# Reading a Binder Interface Through a Bacterial ABC Transporter Domain

One lysine stands out on this target. It is the only lysine in the site, it sits on a helix, and the starting binder already holds it with a glutamate of opposite charge. Around it lies a mostly greasy surface: a strand the binder pairs with, a helix of small and oily residues, and a rim of arginines and polar loops.

The target is an ABC transporter domain-containing protein from Bacteria. Domains of this family use ATP to power transport across membranes. The binder is a 69-residue minibinder.

Target sequence: MTDEQLTIFRRRNVGFVFQNYNLVPILNVYENIVLPIELDGNAVDESFVENIIDTLGLSEKKNNLPNNLSGGQQQRVAIARALATKPSILLADEPTGNLDSKTSQDVLGILKVTSTKFHQTMVMITHNEQIAQLADRVIRIEDGRIVATEGR

Starting binder sequence: MRIERLSDNEFLFYDEDDRPVAYLQAPEDPESALFLARELKEFLESGDYVPEGLRELMRRLVEILEAAQ

In silico complex, binder last:
Amino acid sequence: MTDEQLTIFRRRNVGFVFQNYNLVPILNVYENIVLPIELDGNAVDESFVENIIDTLGLSEKKNNLPNNLSGGQQQRVAIARALATKPSILLADEPTGNLDSKTSQDVLGILKVTSTKFHQTMVMITHNEQIAQLADRVIRIEDGRIVATEGR
Amino acid sequence: MRIERLSDNEFLFYDEDDRPVAYLQAPEDPESALFLARELKEFLESGDYVPEGLRELMRRLVEILEAAQ
């Protein structure tokens, strides 16, 4: 991770989600998620972070290292990290580029639902055609799973 | 670049071949949209590293957020 990429993590107004996740390999899930908060010298809002972790289905993985996670799980950690600082905007750069079609659909759905739930402005750069279908759906998440969809 | 409004606060961006290139979930109220536009302008001026595709998108996003007023 370059100094420039680390500076991006320190800007509290922008949260980033990268195609390659950019998780810190020696930090567990929880440590990765709160890293940007701690780099700014701020206190961690534990109840807010736990709400994010629960929403993304990561409660059972908090002590895992990134290399014990699937690609979809690693991206969920990156999403949690981006939300944790309560940024003005979340920017996702090809967030499904390394994922298979099914996992991509899950990640796109998770991005939409979490941005809505946490009132988070989000921009996603992607050529994944599935994104067009996602905009017409109401998606709900329980325990990190997509449990309901309705067309609009 | 072509822009399709999908809902009150959702936009889908297309290239010249009508393929999706970006999706935006925007703030619903004008004050938040203008504040975000200012924050994005400031970020673009700071010289911080941003992947090139995101930089161009951020410029277009500022235009959209300001025009929504």

Every structure and every effect described here is computed, the effects coming from how a structure prediction model rates the interface; nothing has been measured.

The lysine is target K112, and binder E10 forms a salt bridge with it. Binder strand 3 (V21, Y23, Q25) pairs backbone to backbone with target T126, M124 and M122. Binder L12 and L6 cover target I131, A132 and A135, while helices 1 and 2 lean on target I89, L91, V123 and I125. The starting design is the first incumbent, the design each new trial must beat.

## Strand 3 and the loop after helix 1

Would ordering L24→A/Q25→R/D48→V give a better binder than the starting design? No, an equivalent binder is predicted, so the incumbent stays. L24 packs on target V123, and the smaller A24 still reaches it. Q25 hydrogen-bonds to T116 through its side chain; R25 loses those bonds but packs on S115 and T116, and the backbone bond to M122 survives. D48, in a loop, has no steady partner, while V48 rests on M1. Losses and gains probably offset each other, though the three mutations cannot be separated.

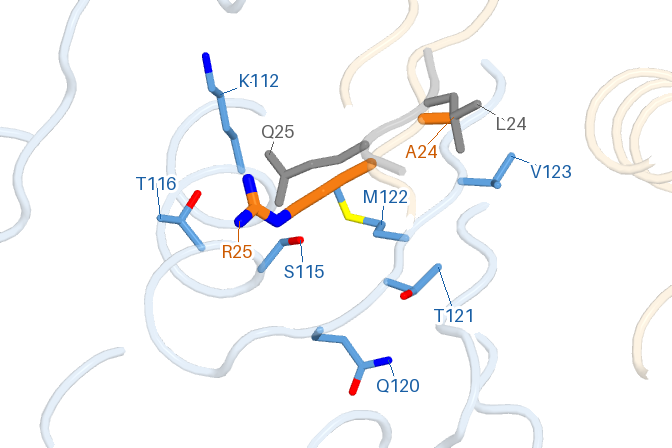
Binder mutations L24→A and Q25→R near target K112, S115, T116 and V123, with the old side chains gray, the new ones orange and the target's residues blue. Only one of the repeated predictions is pictured each time, with dashes for its possible hydrogen bonds; a bond that most other predictions lack is treated as absent in the text.

## Helix 1 beside N13 and S88

Does E39→D improve complementarity at the interface with the target? No, predicted binding is unchanged, and the starting design remains the incumbent. E39 sits on helix 1 and only grazes target N13 and S88. D39, one carbon shorter, grazes R12 instead. The charge is the same and neither residue finds a firm partner, which probably explains the tie.

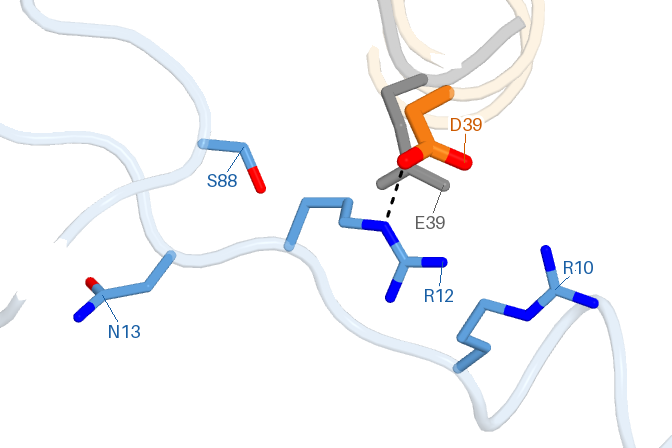
Binder mutation E39→D near target R10, R12, N13 and S88.

If you have time, could you check whether E39→T gives the target a stronger partner than the incumbent? No, an equivalent one is predicted, and nothing is carried forward. The small, uncharged T39 packs on N13, where E39 has only loose contact with N13 and S88. Since E39 is doing little here, giving up its charge seems to cost little.

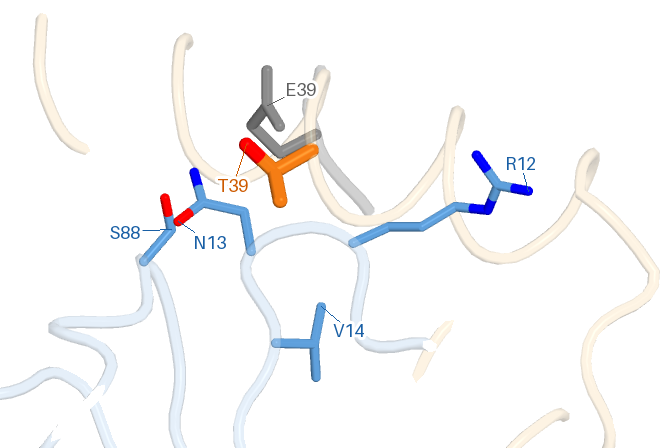
Binder mutation E39→T near target R12, N13, V14 and S88.

Would ordering L12→K/E39→I give a better binder than the incumbent? No, a far worse binder is predicted, so the starting design stays. L12, on strand 2, packs on target I131 and A132. With both mutations in place the model no longer settles on a dependable way to dock the binder, so there are no new contacts to read. A likely reason is that K12 brings a positive charge to a greasy patch, but the pair is never split, so I39 may share the blame.

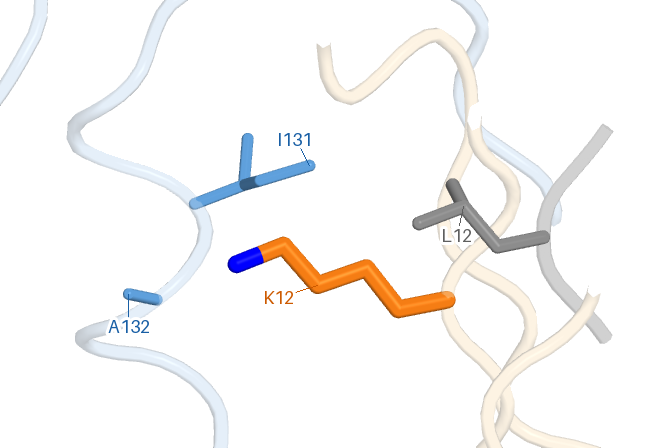
Binder mutation L12→K near target I131 and A132.

## Strand 3 again, with helix 1 alongside

Does V21→I/L24→K/D48→N improve complementarity with the target? No, predicted binding worsens greatly, and the incumbent is kept. In the starting design V21 pairs with T126 through its backbone, L24 packs on V123, and D48 touches nothing steadily. Once again the model finds no docking it can stand behind. K24 would set a charge against oily V123, which is a plausible cause, though the trial cannot single it out.

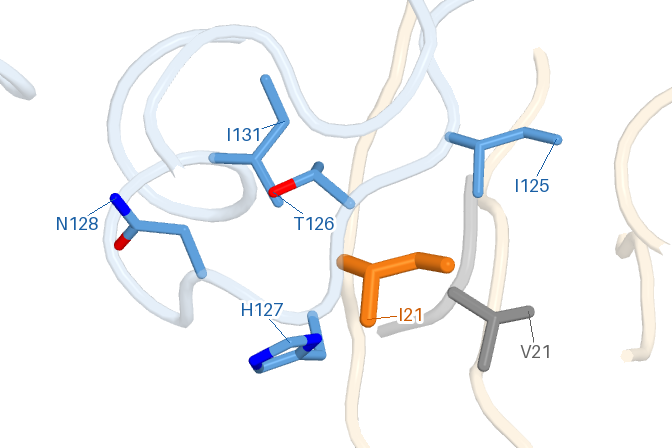
Binder mutation V21→I laid onto the earlier design's pose, near target I125, T126, H127, N128 and I131.

Could Q25→I/L36→V give the target a stronger partner than the incumbent? Yes, a stronger partner is predicted, and both mutations are carried forward. Q25 gives up its side-chain hydrogen bonds to T116 and its contact with S115. I25 packs on K112 and M122 instead, keeping the backbone bond to M122. On helix 1, V36 still packs on I89 but drops T121. Greasy I25 suits the oily side chain of M122, a likely part of the gain, but the two mutations are not tested apart.

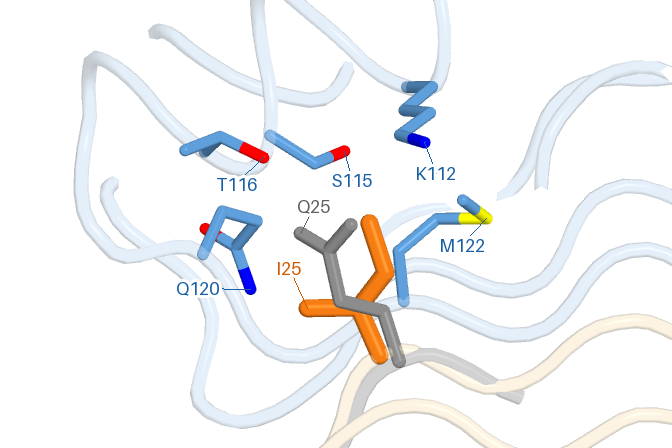
Binder mutation Q25→I near target K112, S115, T116, Q120 and M122.

## Loops at the rim

Would ordering D48→W/L57→Y give a better binder than the new incumbent? No, a worse binder is predicted, and both mutations are dropped. In this incumbent D48 forms a salt bridge with target R11. W48 merely brushes Q5 and F16, and neighboring Y49 loses its contact with E4. On helix 2, Y57 packs on I125 just as L57 does. Tryptophan has no charge to offer an arginine, so the lost salt bridge is the likelier cause, though Y57 is not cleared.

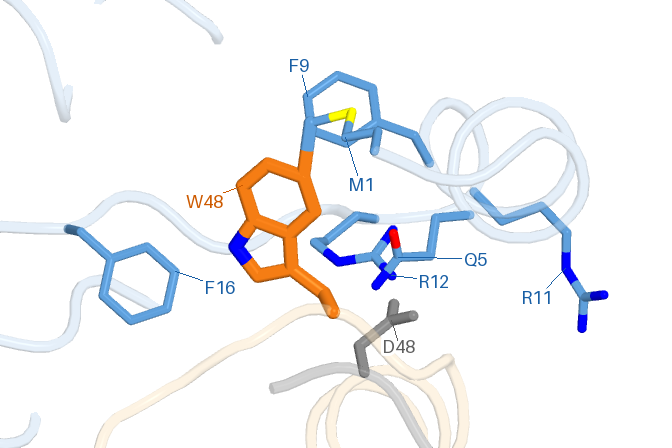
Binder mutation D48→W near target M1, Q5, F9, R11, R12 and F16.

Does A26→Q improve complementarity at the interface? No, predicted binding worsens, so the incumbent holds. A26 lies in the loop after strand 3 and has only slight contact with target T121; so does Q26. The visible changes are next door: P20 loses I131, A22 loses I125 and Y23 loses L134. The larger, polar side chain may disturb its neighbors, but its own contacts do not explain the result.

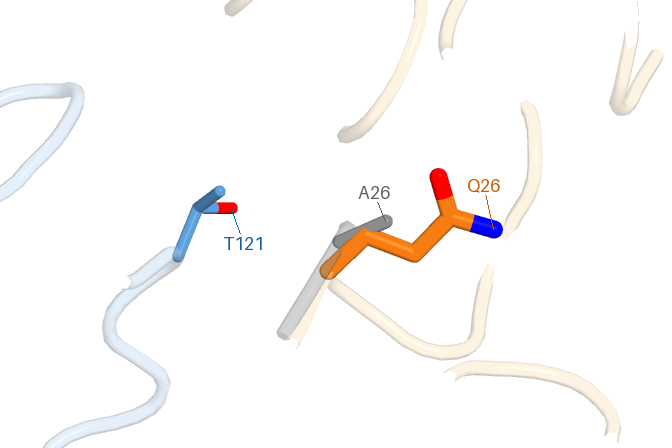
Binder mutation A26→Q near target T121.

## Strands 2 and 3 over the greasy patch

If you have time, could you check whether Y23→F/I25→N/M58→I makes a stronger partner than the incumbent? No, a weaker one is predicted, and the incumbent is unchanged. F23 keeps the backbone bond to M124 but trades side-chain contacts with M124 and L134 for M122 and I131. N25 hydrogen-bonds to S115 yet no longer packs on K112 and M122. I58, on helix 2, packs on L91 as M58 does. Swapping greasy I25 for polar asparagine is a reasonable suspect, not a proven one.

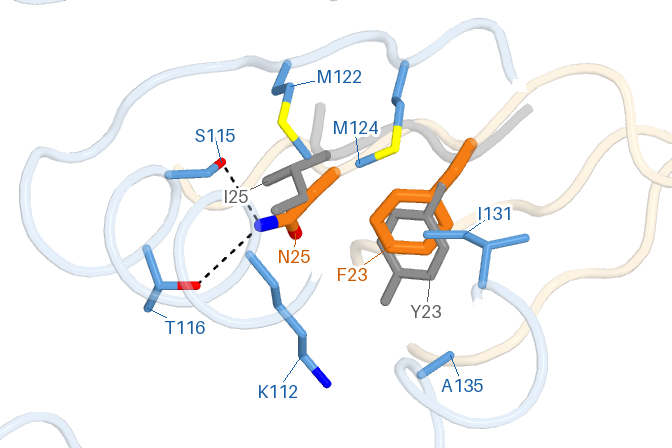
Binder mutations Y23→F and I25→N near target K112, S115, T116, M122, M124, I131 and A135.

Would ordering L12→F give a better binder than the incumbent? No, a worse binder is predicted, and L12 stays. F12 holds both of leucine's contacts, I131 and A132, and adds T126. Elsewhere, A22 loses I125 and Y49 loses E4. The bulkier ring may shift the fit around it, so one extra contact need not mean a better interface.

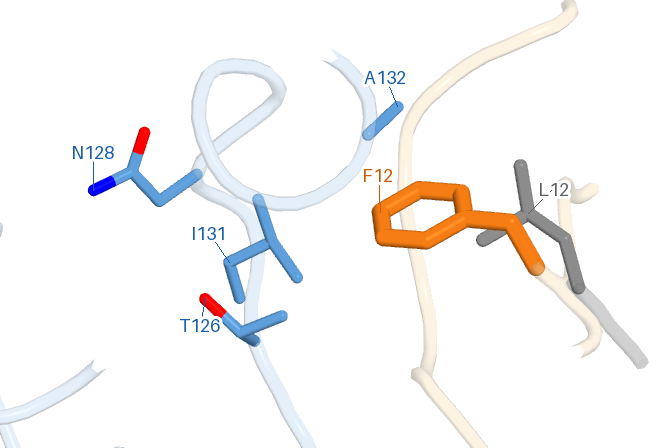
Binder mutation L12→F near target T126, N128, I131 and A132.

Does L12→Y improve complementarity with the target? No, predicted binding worsens here too, and L12 is kept. Y12 packs on the same I131 and A132, while P20 loses I131 and Y23 loses L134, gaining M122. Tyrosine is larger than leucine and carries a polar hydroxyl, and either could make it a poorer match for this oily spot.

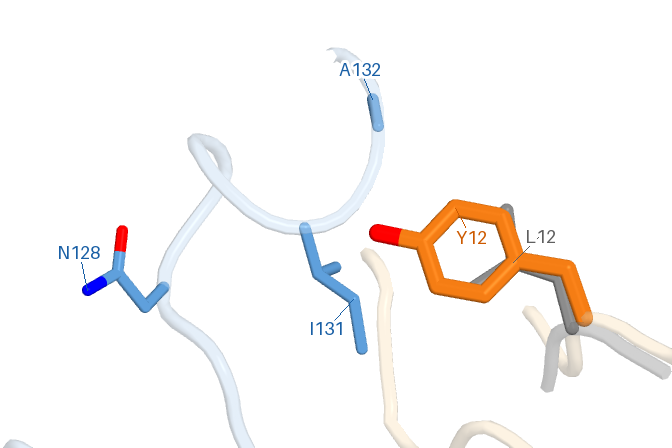
Binder mutation L12→Y near target N128, I131 and A132.

## Both ends of the sheet and the arginine rim

Could L6→A/I25→L/V36→L give the target a stronger partner than the incumbent? No, an equivalent one is predicted, so none of the three is adopted. A6 has only a faint hold on A135, where L6 packs properly. L25 swaps K112 and M122 for S115 but keeps the backbone bond to M122. L36 reaches S88 and T121 as well as I89. All three replacements stay greasy, and the larger L36 may make up for the smaller A6.

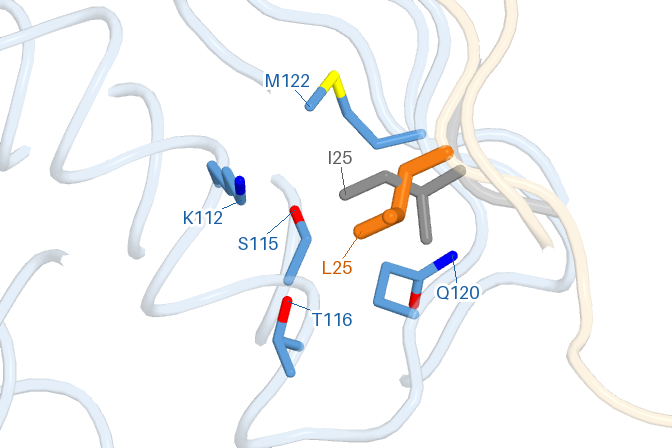
Binder mutation I25→L near target K112, S115, T116, Q120 and M122.

Would ordering D48→E give a better binder than the incumbent? Yes, a better binder is predicted, and E48 is carried forward. D48 forms a salt bridge with target R11; E48 forms one with R12. Y49 also gains D3, E39 gains N13 and P20 gains A132, while A22 loses I125. This mutation stands alone, so the gain is its own. Glutamate keeps the negative charge on a longer arm, which probably suits this arginine-rich rim.

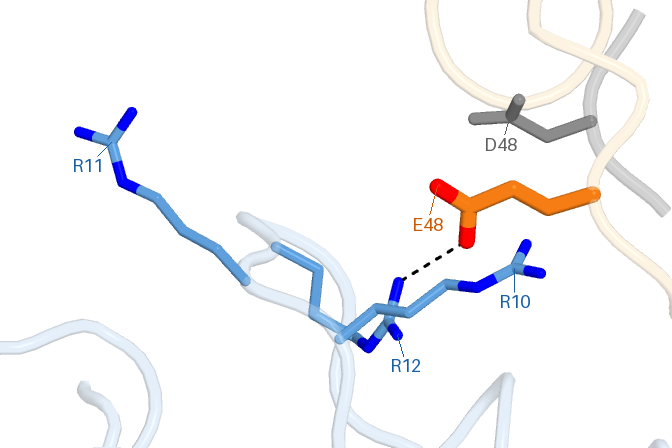
Binder mutation D48→E near target R10, R11 and R12.

Does L12→I/E16→D/R19→E improve complementarity with the target? No, predicted binding worsens, and the incumbent with E48 remains. I12 keeps I131 but loses A132. Position 16 has no steady target contact before or after. R19 lightly touches target E129, whereas E19 places a like charge close to it. That repulsion probably hurts, and I12 may add to it; the trial cannot divide the loss.

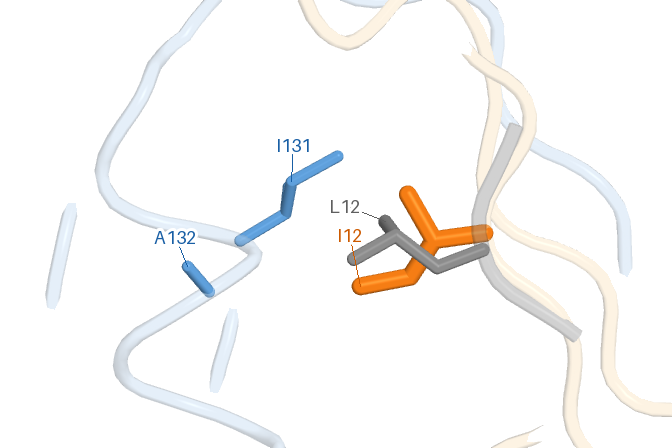
Binder mutation L12→I near target I131 and A132.

If you have time, could you check whether L6→I gives a stronger partner than the incumbent? No, an equivalent one is predicted, and L6 stays. Both residues pack on target A135. They are equally greasy and the same size, which fits the tie.

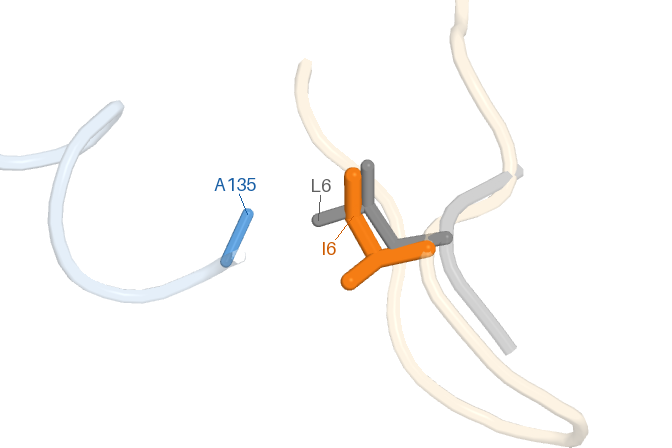
Binder mutation L6→I near target A135.

## Strand 3, helix 1 and helix 2 together

Would ordering L24→M/E39→D/L54→T give a better binder than the incumbent? Yes, a better binder is predicted, and all three mutations are carried forward. M24 packs on V123 as L24 does. E39 hydrogen-bonds to N13 in this incumbent; D39 packs on N13 and hydrogen-bonds to S88 instead. On helix 2, L54 packs on F16, L91 and D93, while T54 gives up that packing for a hydrogen bond to D93. A polar residue facing an aspartate is a sensible match, but the three mutations arrive together and none can claim the gain.

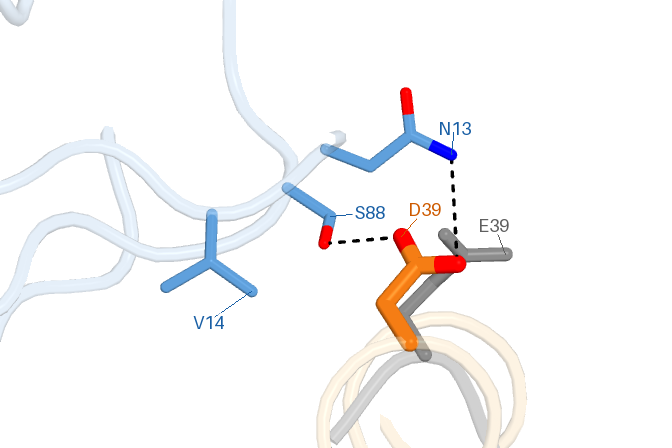
Binder mutation E39→D near target N13, V14 and S88.

## The finished interface

The last incumbent is the best design overall, predicted to be far better than the start. It carries L24→M, Q25→I, L36→V, E39→D, D48→E and L54→T.

Final binder sequence: MRIERLSDNEFLFYDEDDRPVAYMIAPEDPESALFVARDLKEFLESGEYVPEGTRELMRRLVEILEAAQ

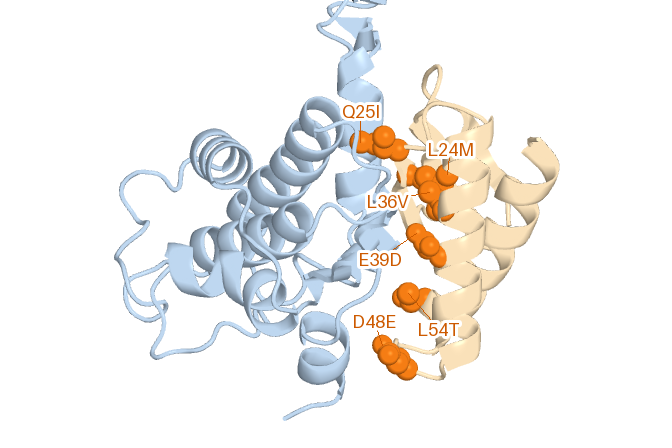
The whole final complex, with the target pale blue, the binder pale orange and the side chains that differ from the start shown as orange spheres.

## What this target wants from a binder

The predictions favor a greasy core with charges kept to the rim. Position 12 should be leucine: phenylalanine and tyrosine are each predicted to be worse on their own, and lysine and isoleucine appear only in losing combinations. Position 6 is more forgiving, since isoleucine changes nothing and alanine passes within a neutral group.

Strand 3 should keep its backbone pairing with T126, M124 and M122. At position 25 a greasy residue looks best, with isoleucine in a winning pair and asparagine in a losing group. Position 24, over V123, accepts leucine, alanine or methionine, while lysine appears only in a failed combination. Position 26 should stay small.

At the rim, position 48 calls for a negative charge near R11 and R12, and glutamate is favored over aspartate. E10 is never varied, but its salt bridge with K112 lasts into the final design. Near N13 and S88, position 39 tolerates glutamate, aspartate or threonine. Threonine at 54, beside D93, is promising but untested alone.

What to avoid, as far as the predictions go, is a charge or extra bulk over I131 and A132, an uncharged residue in place of an established salt bridge, and, more tentatively, a negative charge beside E129.